This nanobody design is modelled against ribonuclease P protein component 4 from a Candidatus Aenigmatarchaeota archaeon.

Target: MSEHFFPSVESIREIAQERMRILFNLAREEFHKNPKRARRYVELIRKISMKNKVRIPLEIRRFICRKCNSLLVPASTLRVRVKEKKYVVYQCLNCGFKRRFQIKTKQKS

Starting binder: QVQLVESGGGLVQAGGSLRLSCAASGSIFFLSDLGWYRQAPGKQRELVATIAIFGRTKYADSVKGRFTISRDNAKNTVYLQMNSLKPEDTAVYYCRHTLRTDDGTLDYWGQGTQVTVSS

Predicted starting complex, target first:
Amino acid sequence: MSEHFFPSVESIREIAQERMRILFNLAREEFHKNPKRARRYVELIRKISMKNKVRIPLEIRRFICRKCNSLLVPASTLRVRVKEKKYVVYQCLNCGFKRRFQIKTKQKS
Amino acid sequence: QVQLVESGGGLVQAGGSLRLSCAASGSIFFLSDLGWYRQAPGKQRELVATIAIFGRTKYADSVKGRFTISRDNAKNTVYLQMNSLKPEDTAVYYCRHTLRTDDGTLDYWGQGTQVTVSS
């Protein structure tokens, strides 16, 4: 039955995203002790996202490298630099991929 | 420079609840550790609660079990839910935004919001 609306669609999304958050926390906790297990947790996050067709929450997705899917961990696989007091460059140290975020420094009311 | 705007303070009776909000400007919020500090008259500013970029929280012993810090990276906002308020909680509450970088730490503070708990 291809229903137009099931109340469970939002529940499936919420459950999947909560599972991804749990796995992300586990990956971070295990990263330094057991990096292979941490990688398995990241792989599970991606599998849950693909299987359920639910996007990885932004707060998690920003800490998974867009190029190589490495877990981005500050002071390890993630470098964060401030340039010219104007923007932050963050860089995956596994593959070199960089992104820039502007520091909002001059805001008029 | 990041601007931080606190809201949600006010006068409340002992036993009551308040929810503080701190909205930050800019797209770097998600890379920052966030915290709430408070300063009562005649006292030094003290830590109330922190929440790390990945969500790990810490609380001062005096508020543990009564206060809950949380963050919403989509709204660039950190919250402090304050339950079971006591007159001792009366203070100006400040949010703190800390960006840790390979070049050092950048700290930003809000202007503060007054919380007054009457007996």

Residues are numbered sequentially along each chain, not by an antibody scheme. The binder's CDR1 lies against the target's Arg62, Phe63, Val88 and Phe101. CDR2 meets helical residues including Phe24 and Arg28, and CDR3 follows the target strand from Arg79 to Val82.

Every structure here, and every gain, loss or tie, is a computational estimate rather than a measurement. Each variant is built on the best design so far, called the reference, and compared with it.

I28P/F30L changes two CDR1 residues: Ile28, which touches the target's Val88 and Ile103, and Phe30, which touches its Arg62, Phe63 and Phe101. If you need a binder at least as good as the reference, does this variant clear that bar?

Result: No, it is predicted to fall short, and no reliable pose emerges. Proline may distort the loop, but the two effects cannot be separated.

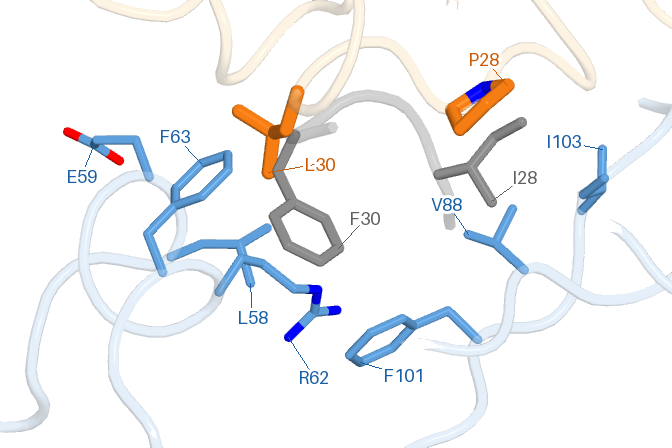
I28P/F30L near the target's Arg62, Phe63 and Ile103, with old side chains gray, new ones orange and target residues blue. These views use one predicted model apiece and draw its polar contacts as dashes; the description keeps to bonds found in a majority of the models.

F30V alone shrinks the ring that rests on the target's Arg62, Phe63 and Phe101. What does it do to binding?

Result: It enhances predicted binding and is carried forward. Val30 sits against the target's Leu58 and Glu59, while the binder's Leu31 picks up the target's Arg62, Tyr90 and Phe101. The smaller side chain probably lets the loop settle more closely.

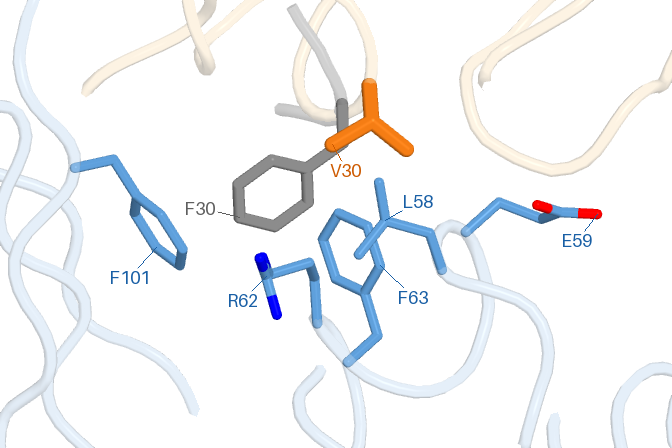
F30V beside the target's Leu58, Glu59 and Arg62.

D102L replaces a CDR3 aspartate that touches the target's Arg79 and hydrogen-bonds to its Val80 backbone. Is the variant stronger or weaker than the reference?

Result: Far weaker in the prediction, with no dependable pose. Leucine's side chain can neither accept hydrogen bonds nor complement arginine's charge, which may explain the loss.

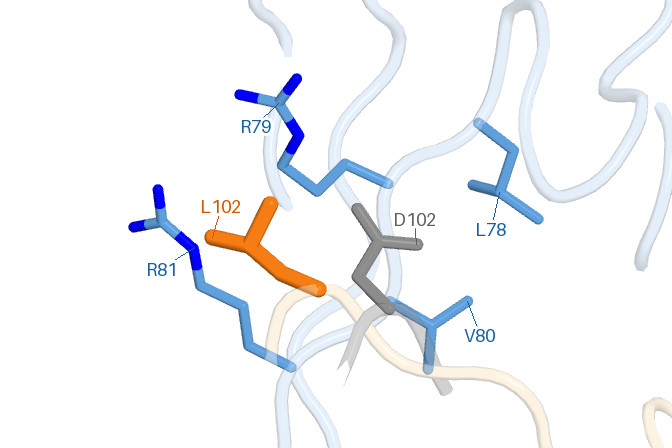
D102L beside the target's Arg79, Val80 and Arg81.

L31W enlarges the CDR1 leucine nestled against the target's Arg62, Tyr90 and Phe101. Would it strengthen the grip?

Result: No, the modelled grip weakens sharply and the binder's placement becomes uncertain. Tryptophan is probably too bulky here.

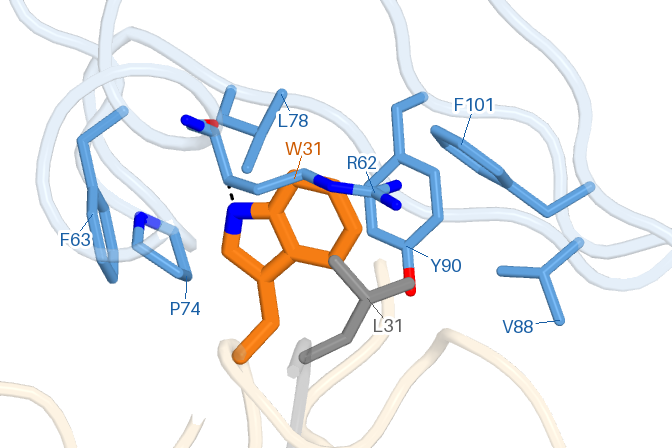
L31W among the target's Arg62, Tyr90 and Phe101.

V30E puts an acid in place of the valine touching the target's Leu58 and Glu59. Does it at least equal the reference?

Result: No, it is predicted to fall far short, without a trustworthy pose. A negative charge would likely repel Glu59 and suit Leu58 poorly.

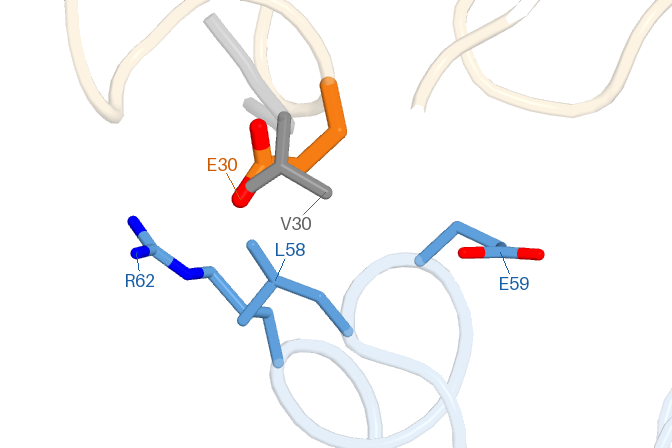
V30E beside the target's Leu58 and Glu59.

D103R reverses the charge of a CDR3 aspartate that grazes the target's Arg81. How does binding respond?

Result: Predicted binding is impaired. The binder's Asp102 gains a salt bridge to Arg81, but the new arginine brings a like charge close to that same residue, and repulsion probably dominates.

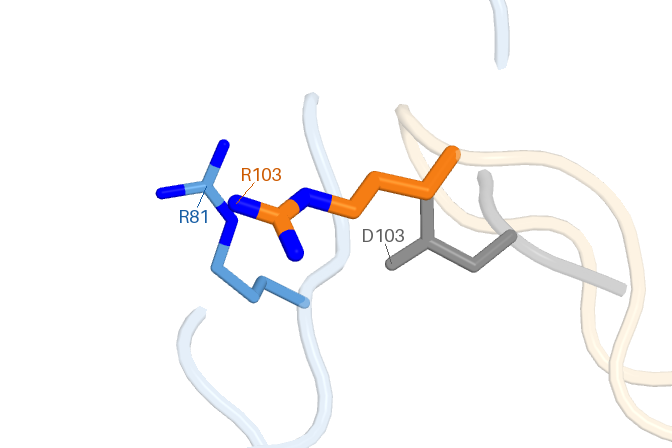
D103R beside the target's Arg81.

D102S offers a small, neutral, polar replacement for the aspartate lying along the target's Arg79 and Val80. Which describes the variant better, stronger or weaker?

Result: Weaker, by computation. Serine keeps the backbone pairing with Val80 but loses the side-chain hydrogen bond to it. Losing negative charge beside the target's arginines may also matter.

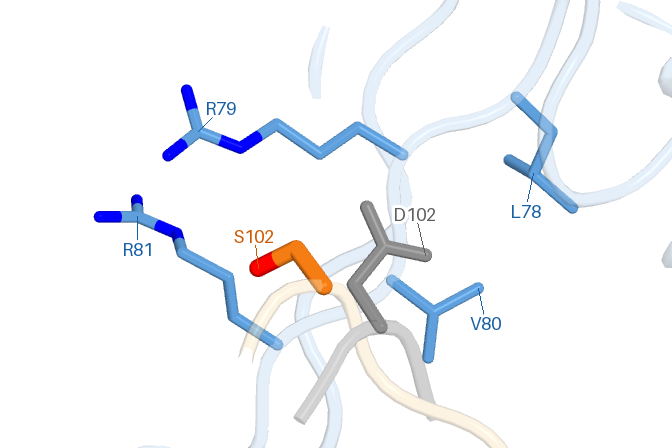
D102S beside the target's Arg79 and Val80.

V30Y places an aromatic ring where valine meets the target's Leu58 and Glu59. Would that tighten the hold?

Result: No, the predicted hold loosens. Tyr30 gives up both contacts and only brushes the target's Phe63. Like the original phenylalanine, it seems too large to sit where valine does.

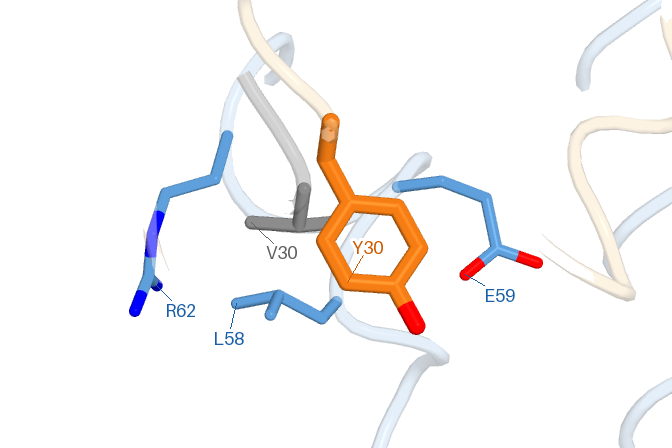
V30Y near the target's Leu58, Glu59 and Arg62.

V30R gives that same valine position, next to the target's Leu58 and Glu59, a positive charge. Does the variant reach the reference's level?

Result: No, it falls short in the model. Arg30 touches Leu58 but forms no salt bridge with Glu59. Compact shape appears to count for more here than opposite charge.

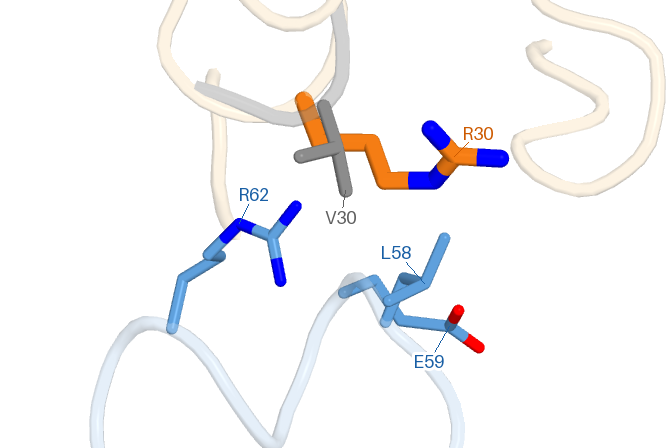
V30R near the target's Leu58 and Glu59.

F54E swaps an acid for the CDR2 ring that lies on the target's Phe24, Arg28 and Phe63. What happens to binding?

Result: It is predicted to suffer badly, and no convincing pose remains. Any attraction to Arg28 apparently cannot replace packing against two aromatic rings.

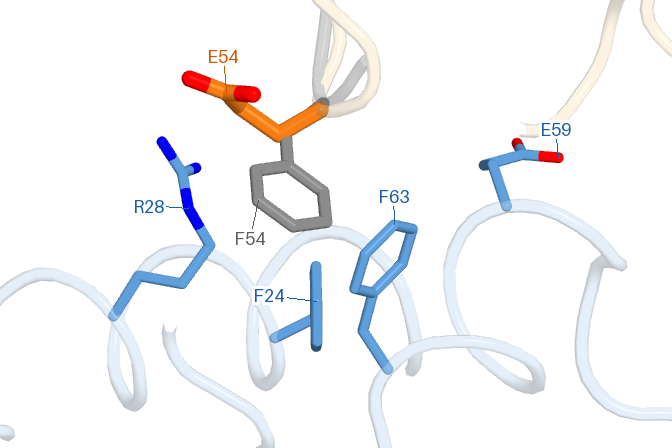
F54E, laid onto the earlier pose, near the target's Phe24, Arg28 and Phe63.

V30I adds one carbon to the valine resting on the target's Leu58 and Glu59. Is this a stronger binder or a weaker one?

Result: Neither; it is predicted to bind about equally, so valine stays. Isoleucine keeps both contacts, suggesting that either branched, nonpolar shape fits.

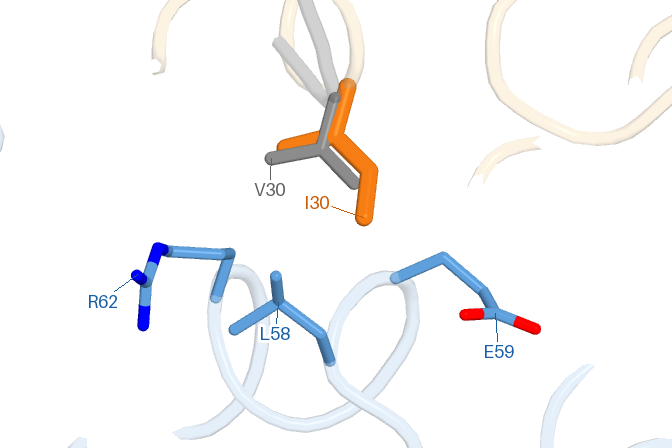
V30I beside the target's Leu58 and Glu59.

T101W enlarges a CDR3 threonine in contact with the target's Val80 and Val82. Would the grip improve?

Result: No, the computed grip is much weaker, with no reliable placement. Although valines offer a nonpolar surface, there is probably too little room for tryptophan.

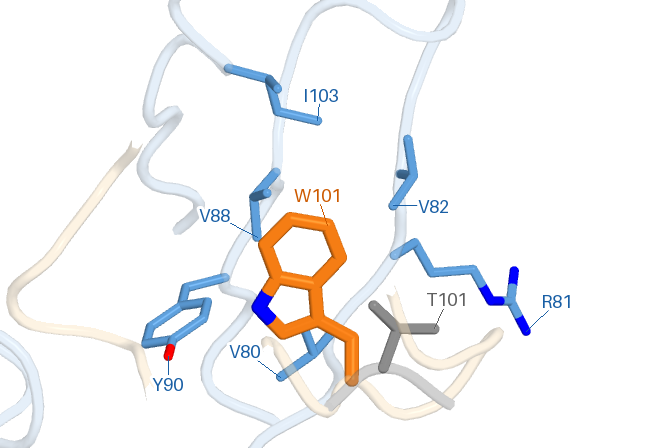
T101W, laid onto the earlier pose, near the target's Val80 and Val82.

L31D introduces a charge where leucine meets the target's Arg62, Tyr90 and Phe101. Does this variant meet the standard set by the reference?

Result: Yes, it is predicted to surpass it by far, and becomes the new reference. Asp31 keeps those contacts while adding a salt bridge to Arg62 and a hydrogen bond to Tyr90. The site evidently holds polar partners that leucine could not satisfy.

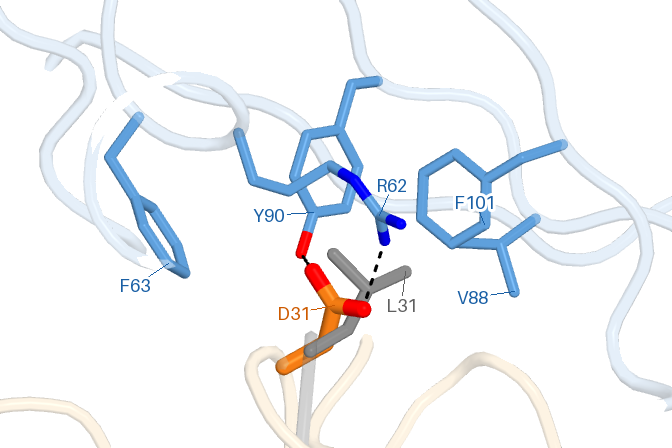
L31D among the target's Arg62, Tyr90 and Phe101.

D102L is now applied to this reference, where Asp102 touches the target's Arg79 and pairs its backbone with Val80. What is the effect?

Result: Predicted binding again drops steeply, leaving no dependable pose. The gain in CDR1 does not appear to remove the need for an acid here.

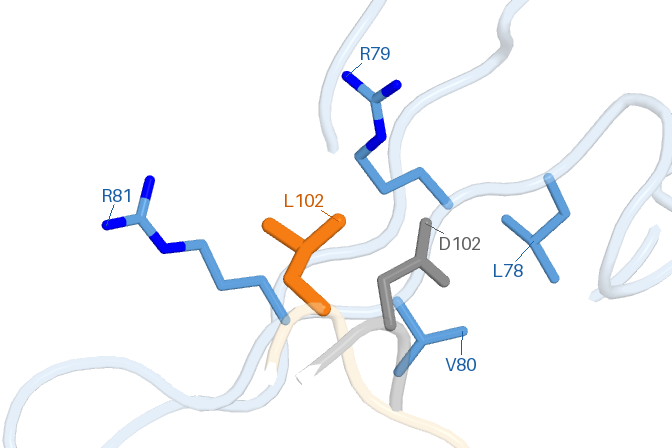
D102L in the Asp31 background, beside the target's Arg79 and Val80.

S27N/T101G alters two loops. In CDR1, Ser27 hydrogen-bonds to the backbone of the target's Gln102 and Ile103; in CDR3, Thr101 touches its Val80. Is the variant stronger or weaker?

Result: Stronger in the prediction, so both substitutions are kept. Asn27 hydrogen-bonds with the target's Arg62, Gln102 and Lys104. Gly101 makes little contact, but the binder's Asp103 now bonds to the target's Val82 backbone and its Leu106 reaches the target's Lys85. Either substitution, or both, could account for the gain.

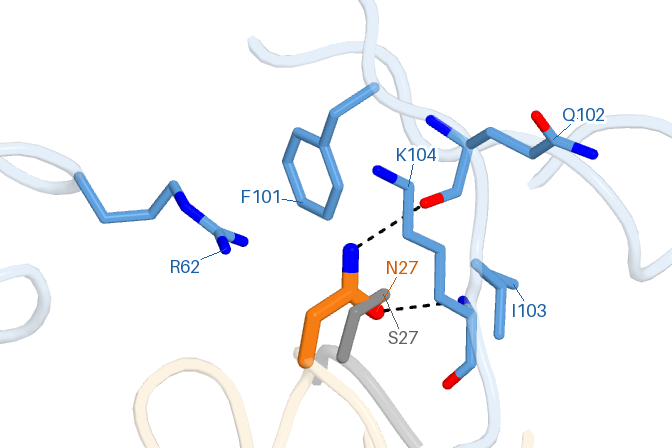
S27N near the target's Arg62, Gln102, Ile103 and Lys104.

D31L/G101Y restores leucine where Asp31 bonds with the target's Arg62 and Tyr90, and adds a ring where Gly101 skims its Val80 and Val82. Would the pair strengthen the grip?

Result: No, the modelled grip weakens greatly. Leu31 packs broadly and Tyr101 meets both valines, but the pose shifts. Asp31's polar bonds disappear, as do Asn27's bonds to the target's Arg62 and Lys104. Added packing seems a poor trade for these, though neither substitution can be blamed alone.

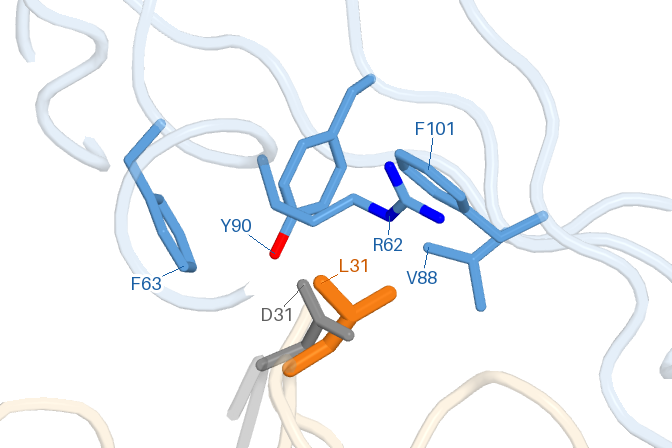
D31L among the target's Arg62, Phe63, Tyr90 and Phe101.

G26P stiffens CDR1 at a glycine in light contact with the target's Lys104, Thr105 and Lys106. Is the variant at least as good as the reference?

Result: No, it is predicted to be far worse, with no trustworthy pose. Such faint contacts do not explain this; proline may forbid a backbone shape that the loop needs.

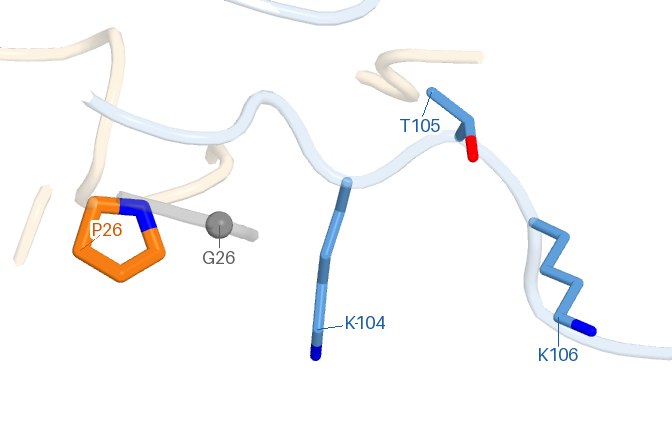
G26P near the target's Lys104, Thr105 and Lys106.

G101K adds a long, positive side chain to the glycine skimming the target's Val80 and Val82. What does it do to binding?

Result: It impairs predicted binding. Lys101 hardly touches the target's Arg81 and Val82, while the binder's Asp103 loses its Val82 hydrogen bond and Leu106 leaves the target's Lys85. Length or charge may disturb the loop's fit along this basic strand.

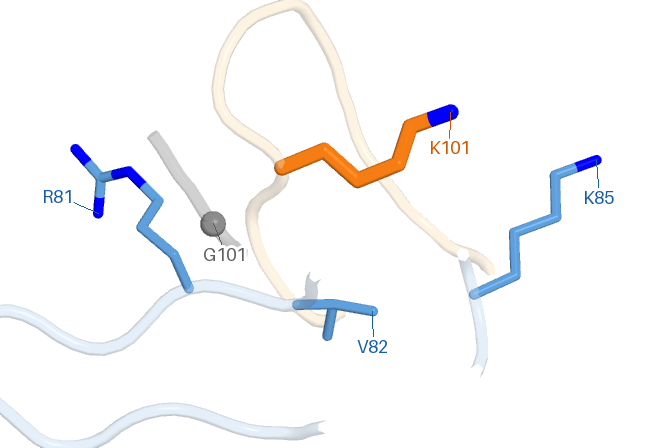
G101K near the target's Arg81, Val82 and Lys85, with the old binder laid onto the new pose.

The best design overall is S27N/F30V/L31D/T101G. It is predicted to bind far better than the starting design, with a confidently modelled interface.

Final binder: QVQLVESGGGLVQAGGSLRLSCAASGNIFVDSDLGWYRQAPGKQRELVATIAIFGRTKYADSVKGRFTISRDNAKNTVYLQMNSLKPEDTAVYYCRHTLRGDDGTLDYWGQGTQVTVSS

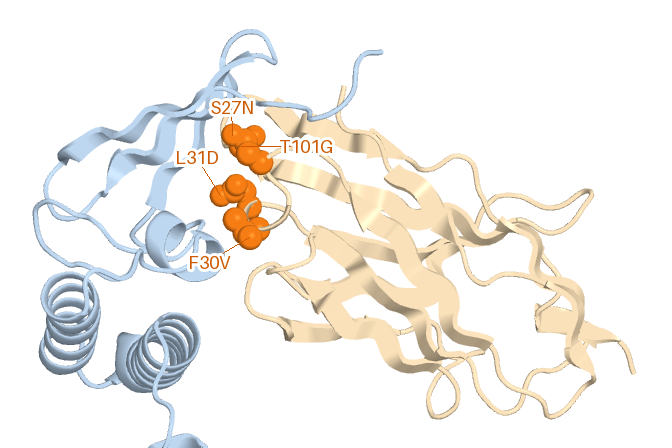
The final complex, with the target pale blue, the binder pale orange and side chains that differ from the start as orange spheres.

For this target, the predictions favor a binder with aspartate at 31 to engage the target's Arg62 and Tyr90, and valine or isoleucine at 30 against its Leu58 and Glu59. Binder position 54 is best left as phenylalanine, covering the target's Phe24 and Phe63. In CDR3, aspartates at 102 and 103 suit the strand bearing the target's Arg79, Arg81 and Lys83. Asparagine at binder position 27 and glycine at 101 are favored as a pair.

The predictions argue against proline at binder position 26, rings or charges at 30, tryptophan at 31, an acid at 54, large side chains at 101, and giving up the negative charge at 102 or 103.